# Fitting an antibody to a charged and hydrophobic site on DCG85_01220

A site that mixes positive charges, hydroxyl groups and exposed hydrophobic side chains poses a chemical problem: a binder must cover the nonpolar surface while compensating any polar group that it takes out of water. Here such a site lay on the putative regulatory protein DCG85_01220 from Eubacteriales, and the binder was an antibody Fv.

The target sequence, possibly a single domain of the protein: MSFLLHIGFNNFVNKDKIISILTPDSAPVKRMIASARESGKIIDATLGRKTKSVIVCENDSIVLAALTPETIAQRAEEMENG

The starting antibody: VH: QVQLVESGGGVVQPGGSLRLSCAASGFTFSDYSMHWVRQVPGKGLEWVAIILWKENRKYYADSVQGRFTISRDNSKKTLFLRMNSLRAEDTAVYYCAKEAKDGNPFDYWGQGTLVTVSS VL: DIQMTQSPSTLSASVGDRVTITCRASQGVEDDLAWYQQKPGKAPKLLIYKASSLQSGVPSRFSGSGSGTEFTLTITSLQPEDFATYYCQQGLDEYTFGQGTKVEIK

This is the structural model for those sequences.
Amino acid sequence: MSFLLHIGFNNFVNKDKIISILTPDSAPVKRMIASARESGKIIDATLGRKTKSVIVCENDSIVLAALTPETIAQRAEEMENG
Amino acid sequence: QVQLVESGGGVVQPGGSLRLSCAASGFTFSDYSMHWVRQVPGKGLEWVAIILWKENRKYYADSVQGRFTISRDNSKKTLFLRMNSLRAEDTAVYYCAKEAKDGNPFDYWGQGTLVTVSS
Amino acid sequence: DIQMTQSPSTLSASVGDRVTITCRASQGVEDDLAWYQQKPGKAPKLLIYKASSLQSGVPSRFSGSGSGTEFTLTITSLQPEDFATYYCQQGLDEYTFGQGTKVEIK
Repeated sequence: MSFLLHIGFNNFVNKDKIISILTPDSAPVKRMIASARESGKIIDATLGRKTKSVIVCENDSIVLAALTPETIAQRAEEMENG
Repeated sequence: QVQLVESGGGVVQPGGSLRLSCAASGFTFSDYSMHWVRQVPGKGLEWVAIILWKENRKYYADSVQGRFTISRDNSKKTLFLRMNSLRAEDTAVYYCAKEAKDGNPFDYWGQGTLVTVSS
Repeated sequence: DIQMTQSPSTLSASVGDRVTITCRASQGVEDDLAWYQQKPGKAPKLLIYKASSLQSGVPSRFSGSGSGTEFTLTITSLQPEDFATYYCQQGLDEYTFGQGTKVEIK
């Protein structure tokens, strides 16, 4: 079965390994990003665009995406229905 | 004033190679991602490749993956496209395009350079 | 993979007319939609970015609206210099252009 969720520019995440999909706007999320960057756990999938989502994965990796959480959720829903 | 000037187009046989250049001025070149976009004469536009301003990461349209290489020289403010294994369907006007600061859209374009791939 | 479909493909209009061009995306592109004008032998020129923001130096008779999958470019009171081909472009997921809408003099 395919569990790969498309997050832009042929980047994919395993849908079943996602813990949360967050906006980057709050101070706690910004601190989490900064900490992950210092420890080398950031995967930047934005292609230099504004980060709109912070994807927290089971393996402690944080994936930055230039899609909103709503768009990612909608794509995940479409995988379930199709 | 932003200017982008492409050069290096011409006529080449299938399987041949060309290298396009784009001279940039009027902005801090190293701060912006740069693109190639092409247009078959009388037809629509097709994105070809991006090179990011940060870390020199590169992405290509499927139609050119493995055959084209985008590169940049920030000290010379120049963008390049090396095209190998050229095919008839690569015939187009090739535009150099500057990405806006937030990524999209293409806010400035060069005049284009014509590449013709024919026997 | 996001397809952009413009309608109409060709539009005949007179100077002074109100012109509306529609662009539909096969998947949601948020507000990451731009409109370009292209005249024969020239590079495209950016008109609208982020669906509705007017690029500097573009006349206010141009406006854009929409979000998600459906977008509209409107020209109020068409001028002689507005006869051109117009393209929409999404940049959310790769970069895809509509097939273009040619605006011709009636």

All structures and binding outcomes described here were predicted by computation, and none was measured in an experiment. Antibody residues are marked HC (heavy chain) or LC (light chain) and numbered sequentially along each chain, while unmarked residues belong to the target.

Target loops supplied Phe9, Asn10, Leu47, Arg49, Ala66, Leu67 and Thr68 to the site. His6, Gly8 and Lys52 lay in strands, and Thr71 and Arg75 were helical. Each mutant was built from and compared with the current lead, initially the starting antibody.

## HC G103W

HC Gly103, in CDR-H3, had no stable contact with the target. With G103W included, the binder was predicted to track the current lead closely, and the change was not kept. The tryptophan found no lasting partner either, so its large ring apparently added no useful interface.

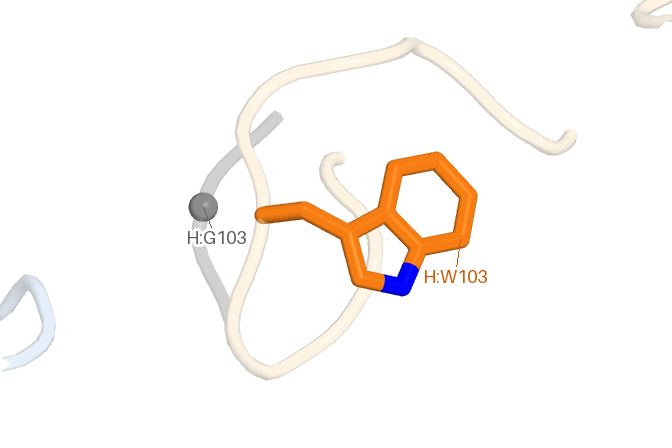
HC G103W, with the old binder laid onto the new pose, the old side chain gray and the new one orange; target residues, blue in close-ups, were too distant to draw. These views use one predicted model apiece and draw its polar contacts as dashes; a bond that most other predictions lack is treated as absent in the text.

## HC G103H

The same noncontacting glycine was next replaced by histidine. The target was expected to be held about as tightly, and the lead stood. HC Asn104 now rested against target Arg49, but the histidine itself engaged nothing consistently, suggesting that this position offered little access to the target.

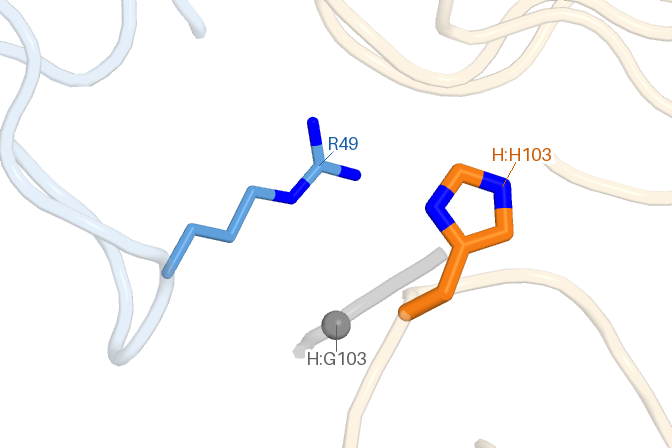
HC G103H, shown with target Arg49.

## HC W53N

HC Trp53, in CDR-H2, also lacked a persistent target contact. The computed effect of W53N on binding was essentially null, so tryptophan stayed. Asparagine was equally unengaged, which implied that the interface did not rely on this ring.

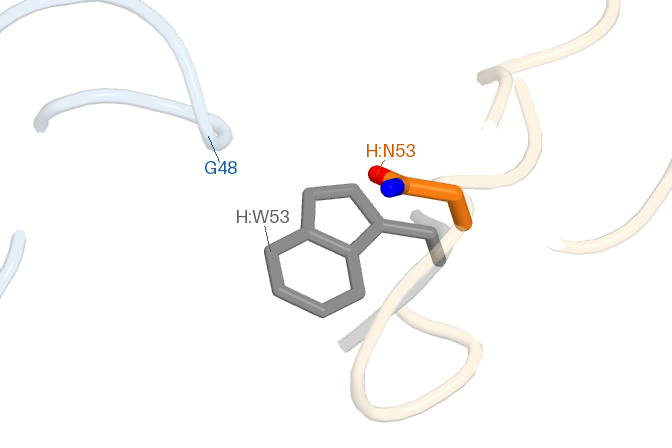
HC W53N, shown with target Gly48.

## LC Y95V

LC Tyr95, in CDR-L3, lay against target Phe9 and Arg49 and hydrogen-bonded to the arginine. When it became valine, predicted binding was comparable, and the lead was unchanged. Valine kept none of these contacts, so the tyrosine's interactions probably brought little net benefit.

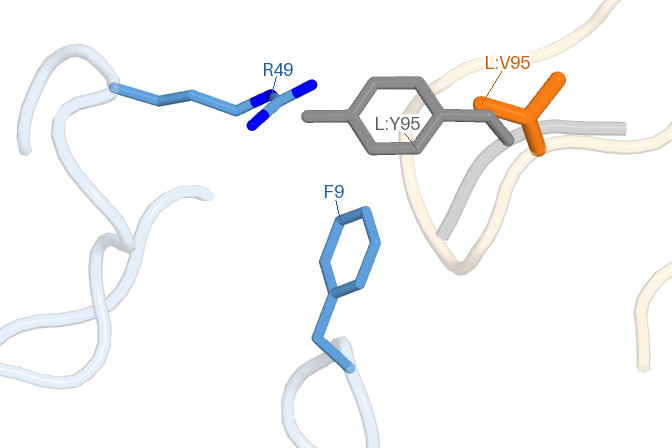
LC Y95V, shown with target Phe9 and Arg49.

## LC D93I

LC Asp93, in CDR-L3, hydrogen-bonded to target His6 and the Phe9 backbone and formed a salt bridge with Arg75. With D93I, the modelled binder gripped the target worse, and aspartate was retained.

Isoleucine packed against His6, Leu67 and Arg75, while LC Lys50 came near the similarly charged target Lys52. Nonpolar contact apparently could not repay the loss of the carboxylate's polar interactions.

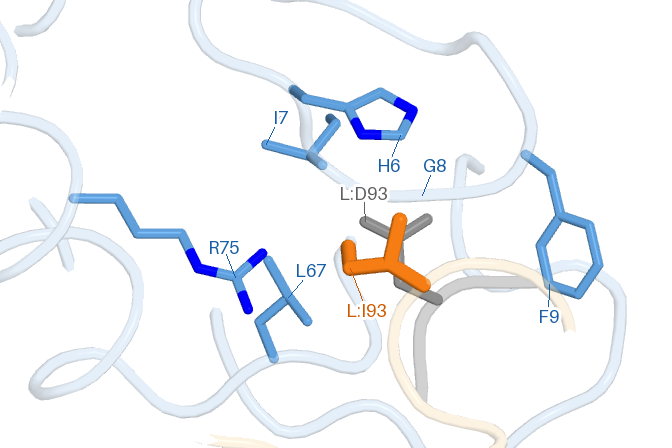
LC D93I among target His6, Ile7, Gly8, Phe9, Leu67 and Arg75.

## HC R57K, HC E99Y and LC D93H

This mutant put lysine at HC Arg57 (CDR-H2), which grazed target Asp44, and tyrosine at HC Glu99 (CDR-H3), which grazed Arg49. Histidine replaced LC Asp93, the partner of His6, Phe9 and Arg75. The variant was predicted to bind far worse and was discarded.

No reliable bound arrangement emerged, so new contacts could not be read. Losing the aspartate was a plausible contributor, given LC D93I, but the three effects could not be separated.

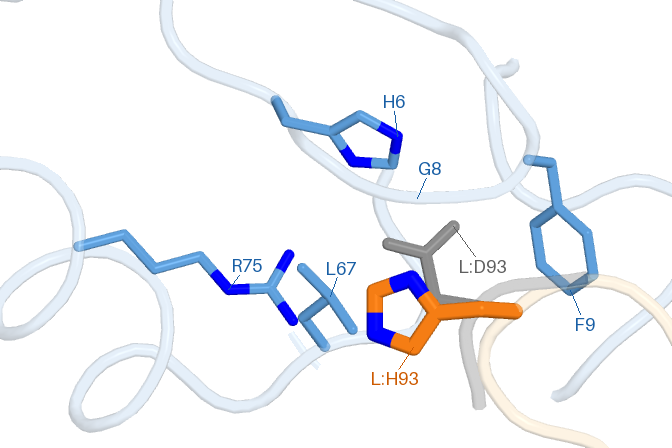
LC D93H, shown with target His6, Gly8, Phe9, Leu67 and Arg75.

## LC E30S

LC Glu30, in CDR-L1, formed a salt bridge with target Lys52 and lay against Thr68. It also hydrogen-bonded to Thr71 and to the side chain and backbone of Thr68. As long as it carried E30S, the binder was expected to fall far short of the current lead, so glutamate remained.

The mutant could not be placed on the target with confidence. Serine, being short and neutral, presumably could neither span this polar cluster nor balance the lysine's charge.

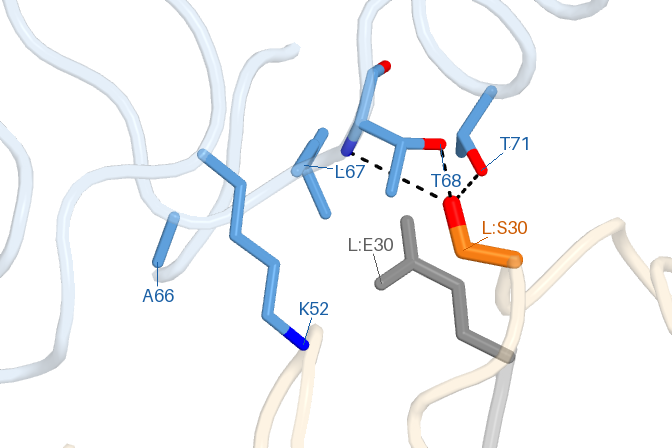
LC E30S, shown with target Lys52, Ala66, Leu67, Thr68 and Thr71.

## LC Y95P

LC Tyr95, still contacting target Phe9 and Arg49, was changed to proline. The target was predicted to be held more tightly, and this mutant became the current lead.

Proline touched Phe9, as HC Ile50 now did, although LC Lys50 approached the like charge of Lys52. Since valine had brought no gain, removing tyrosine seemed an insufficient explanation. Proline restricts the backbone and may have favored a loop shape suited to Phe9.

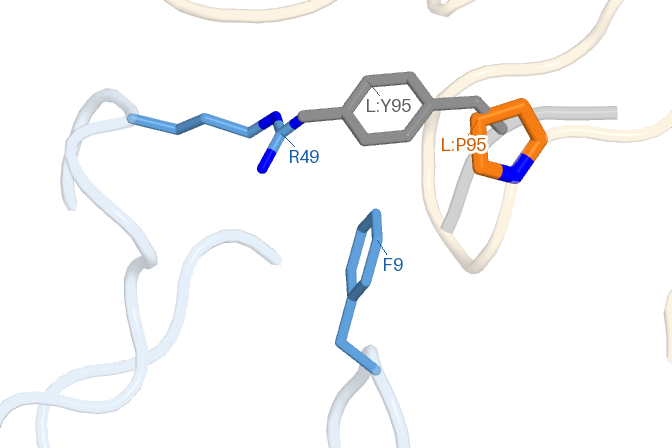
LC Y95P, shown with target Phe9 and Arg49.

## HC N104R

HC Asn104, in CDR-H3, had no consistent target partner in the lead. The modelled effect of N104R on binding was neutral, and it was not adopted.

Arginine sat close to the positive Arg49 and Lys52. Meanwhile, LC Lys50 no longer crowded Lys52, and LC Asp93 gained packing against His6, so costs and benefits may have cancelled.

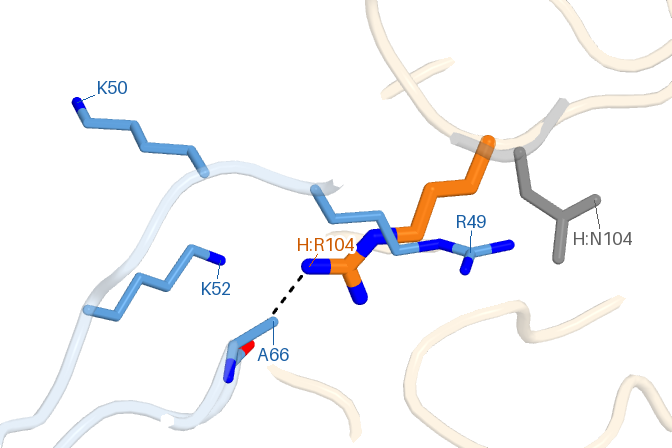
HC N104R, shown with target Arg49, Lys50, Lys52 and Ala66.

## LC E94F

LC Glu94, in CDR-L3, rested against target Phe9. When it became phenylalanine, computed binding was better, and E94F joined LC Y95P in the lead.

The ring reached both Phe9 and Leu47, and probably suited this hydrophobic patch better than a carboxylate had. The gain came even though HC Ile50 and HC Tyr59 lost contact with Phe9 and LC Asp93 lost its salt bridge to Arg75.

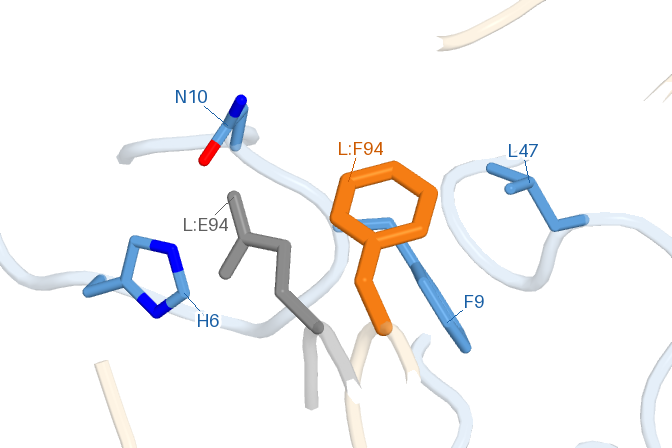
LC E94F among target His6, Phe9, Asn10 and Leu47.

## LC L92E

LC Leu92, also in CDR-L3, made hydrophobic contact with target Leu67. With L92E, the binder's predicted grip was far worse, and leucine was kept.

Glutamate still touched Leu67, and LC Phe94 added contact with Asn10. The likely cost was stripping water from a charge beside a nonpolar side chain, with no salt bridge in return.

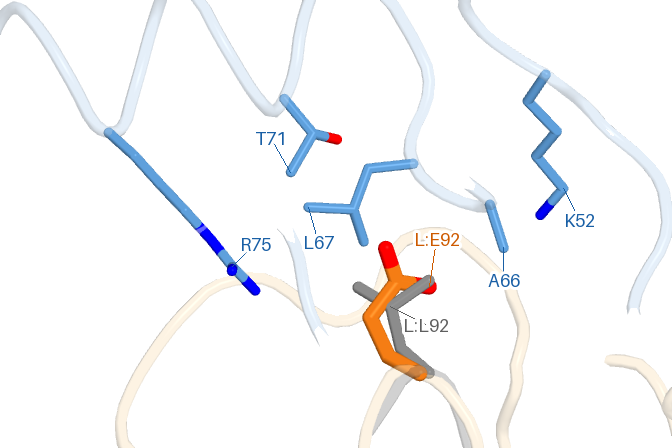
LC L92E, shown with target Lys52, Ala66, Leu67, Thr71 and Arg75.

## HC S33D

HC Ser33, in CDR-H1, made no sustained contact with the target. The S33D variant was predicted to bind better and was carried forward as the lead.

Aspartate formed a salt bridge with target Arg49, the probable source of the gain. Unlike the acid introduced at LC position 92, this one found an opposite charge within reach.

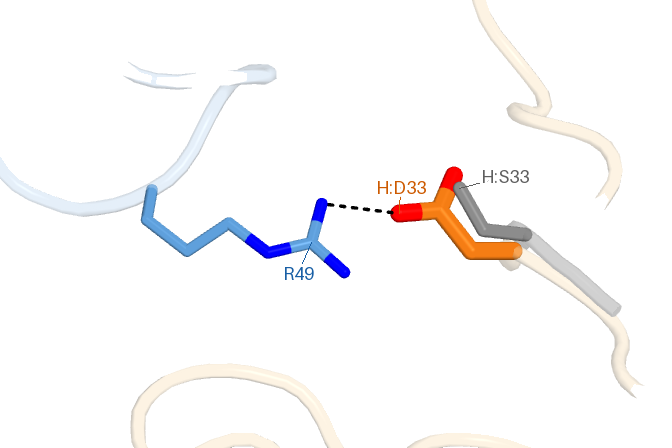
HC S33D, shown with target Arg49.

## LC F94K

LC Phe94, which spanned target Phe9 and Leu47, was changed to lysine. With F94K included, the binder was expected to underperform the current lead by a wide margin, and the change was dropped.

Lysine retained only the Phe9 contact. HC Leu52 gained contact with Leu47, but the salt bridge from HC Asp33 to Arg49 disappeared. Both charged residues examined here had fared worse than phenylalanine, pointing to a preference for nonpolar surface.

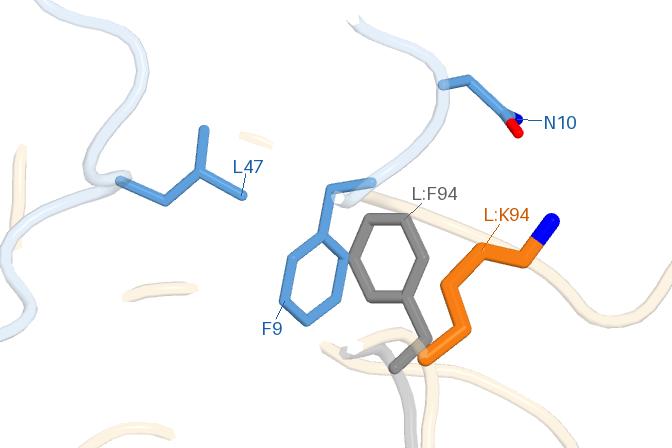
LC F94K, shown with target Phe9, Asn10 and Leu47.

## HC W53K, HC Y59R and LC G91Y

In CDR-H2, HC Trp53 became lysine and HC Tyr59 became arginine, while LC Gly91 in CDR-L3 became tyrosine. Only HC Tyr59 had a stable target contact in the lead, with Leu47. With all three adopted, the target was predicted to be held more tightly, and they entered the lead together.

HC Arg59 kept the Leu47 contact and hydrogen-bonded to the Phe9 backbone, and HC Leu52 also settled against Leu47. Neither HC Lys53 nor LC Tyr91 engaged the target steadily. Arginine's aliphatic stem and hydrogen-bonding tip offered one explanation, but no mutant isolated its contribution.

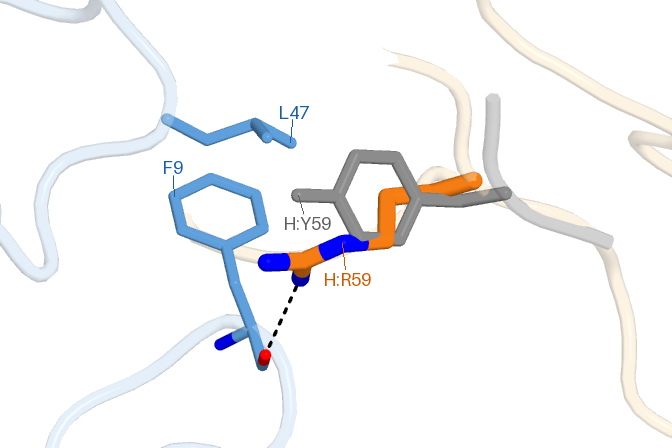
HC Y59R, shown with target Phe9 and Leu47.

## LC D32Y

LC Asp32, in CDR-L1, formed a salt bridge with target Lys52. The computed effect of D32Y on binding was unfavorable, so aspartate stayed.

Tyrosine lay against Lys52 and hydrogen-bonded to it. LC Lys50 was no longer near that lysine, but HC Arg59 lost its bond to the Phe9 backbone. A neutral partner probably served Lys52 less well than an acid, and the lost backbone bond may have added to the cost.

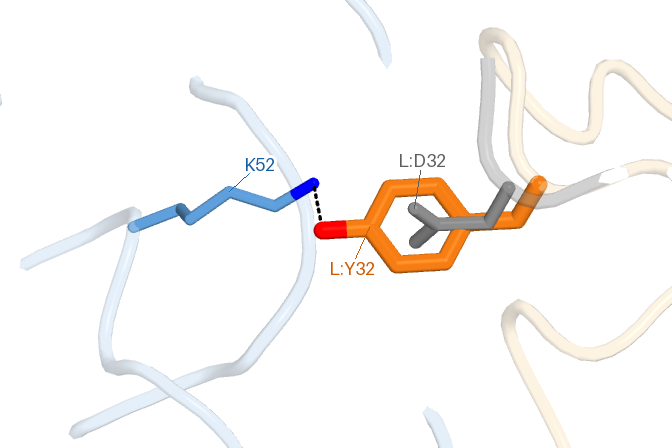
LC D32Y, shown with target Lys52.

## HC I50D, HC R59W and HC N104E

HC Ile50, in CDR-H2, lightly brushed target Leu47 and Arg49 and became aspartate. HC Arg59, which contacted Leu47 and the Phe9 backbone, became tryptophan. HC Asn104, at the fringe of Arg49, became glutamate. Once these changes were made, predicted binding was far poorer, and none was kept.

HC Asp50 formed a salt bridge with Arg49, HC Trp59 touched Leu47 without the backbone bond, and HC Glu104 had no lasting partner. The missing bond or an excess of acids around Arg49 might have outweighed the new bridge, although no single change could be blamed.

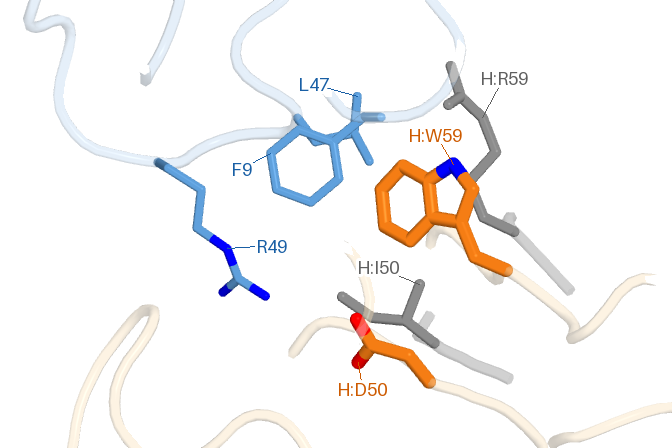
HC R59W and HC I50D, shown with target Phe9, Leu47 and Arg49.

## LC E30D

LC Glu30, still engaging target Lys52, Thr68 and Thr71, was shortened by one methylene group. With E30D, the modelled binder gripped far worse, and the lead stood.

Aspartate preserved only the hydrogen bond to Thr71. Because the charge was unchanged, reach appeared to be critical, which also fitted the result with serine.

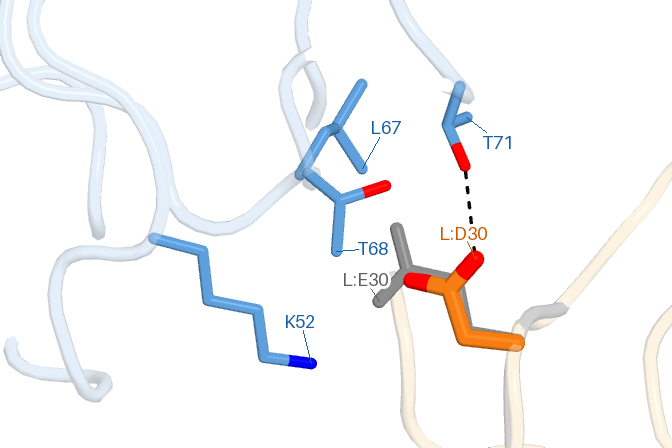
LC E30D, shown with target Lys52, Leu67, Thr68 and Thr71.

## HC I50F

HC Ile50, in marginal contact with target Leu47 and Arg49, was replaced by phenylalanine. The I50F variant was predicted to bind worse and was set aside.

The ring packed against Leu47, but HC Arg59 lost its hydrogen bond to the Phe9 backbone. The added bulk may have displaced the arginine.

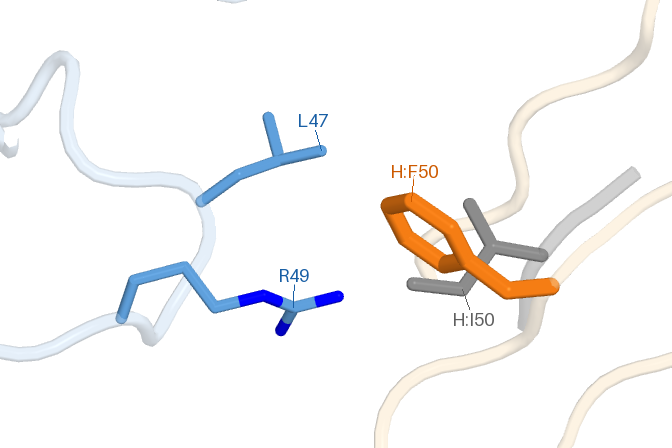
HC I50F, shown with target Leu47 and Arg49.

## The resulting design

The best design overall carried HC S33D, W53K and Y59R together with LC G91Y, E94F and Y95P. It was predicted to bind far better than the starting antibody, and its interface was modelled with confidence.

Its sequence: VH: QVQLVESGGGVVQPGGSLRLSCAASGFTFSDYDMHWVRQVPGKGLEWVAIILKKENRKRYADSVQGRFTISRDNSKKTLFLRMNSLRAEDTAVYYCAKEAKDGNPFDYWGQGTLVTVSS VL: DIQMTQSPSTLSASVGDRVTITCRASQGVEDDLAWYQQKPGKAPKLLIYKASSLQSGVPSRFSGSGSGTEFTLTITSLQPEDFATYYCQQYLDFPTFGQGTKVEIK

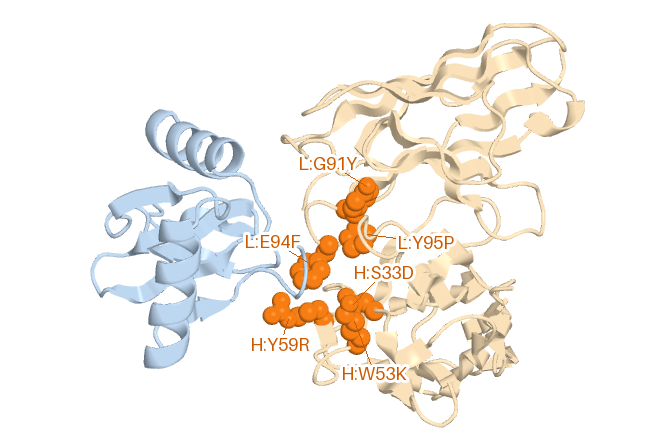
The whole final complex, with the target pale blue, the binder pale orange and side chains that differed from the start as orange spheres.

## What this target wanted from a binder

The predictions favored acids placed precisely against the target's polar groups. LC position 30 needed glutamate's length to join Lys52, Thr68 and Thr71, and LC Asp32 also paired with Lys52. Arg49 was met by HC Asp33 and, in the final model, HC Glu99. LC Asp93 hydrogen-bonded to the Phe9 backbone, while LC Gln27 supplied a hydrogen bond to Arg75.

Against the hydrophobic surface, the predictions favored LC Leu92 on Leu67 and LC Phe94 across Phe9 and Leu47, followed by proline at LC position 95. HC Leu52 and HC Arg59 also covered Leu47. The arginine reached the Phe9 backbone as well, though it was favored only as part of a combined change.

The predictions argued against charges at LC positions 92 and 94, shorter side chains at LC position 30, neutral replacements for LC Asp32 or LC Asp93, and aromatic bulk at HC position 50. Enlarging HC Gly103 brought nothing. Added contact alone was a poor guide, since several mutants gained packing or a salt bridge and were still predicted to bind more weakly.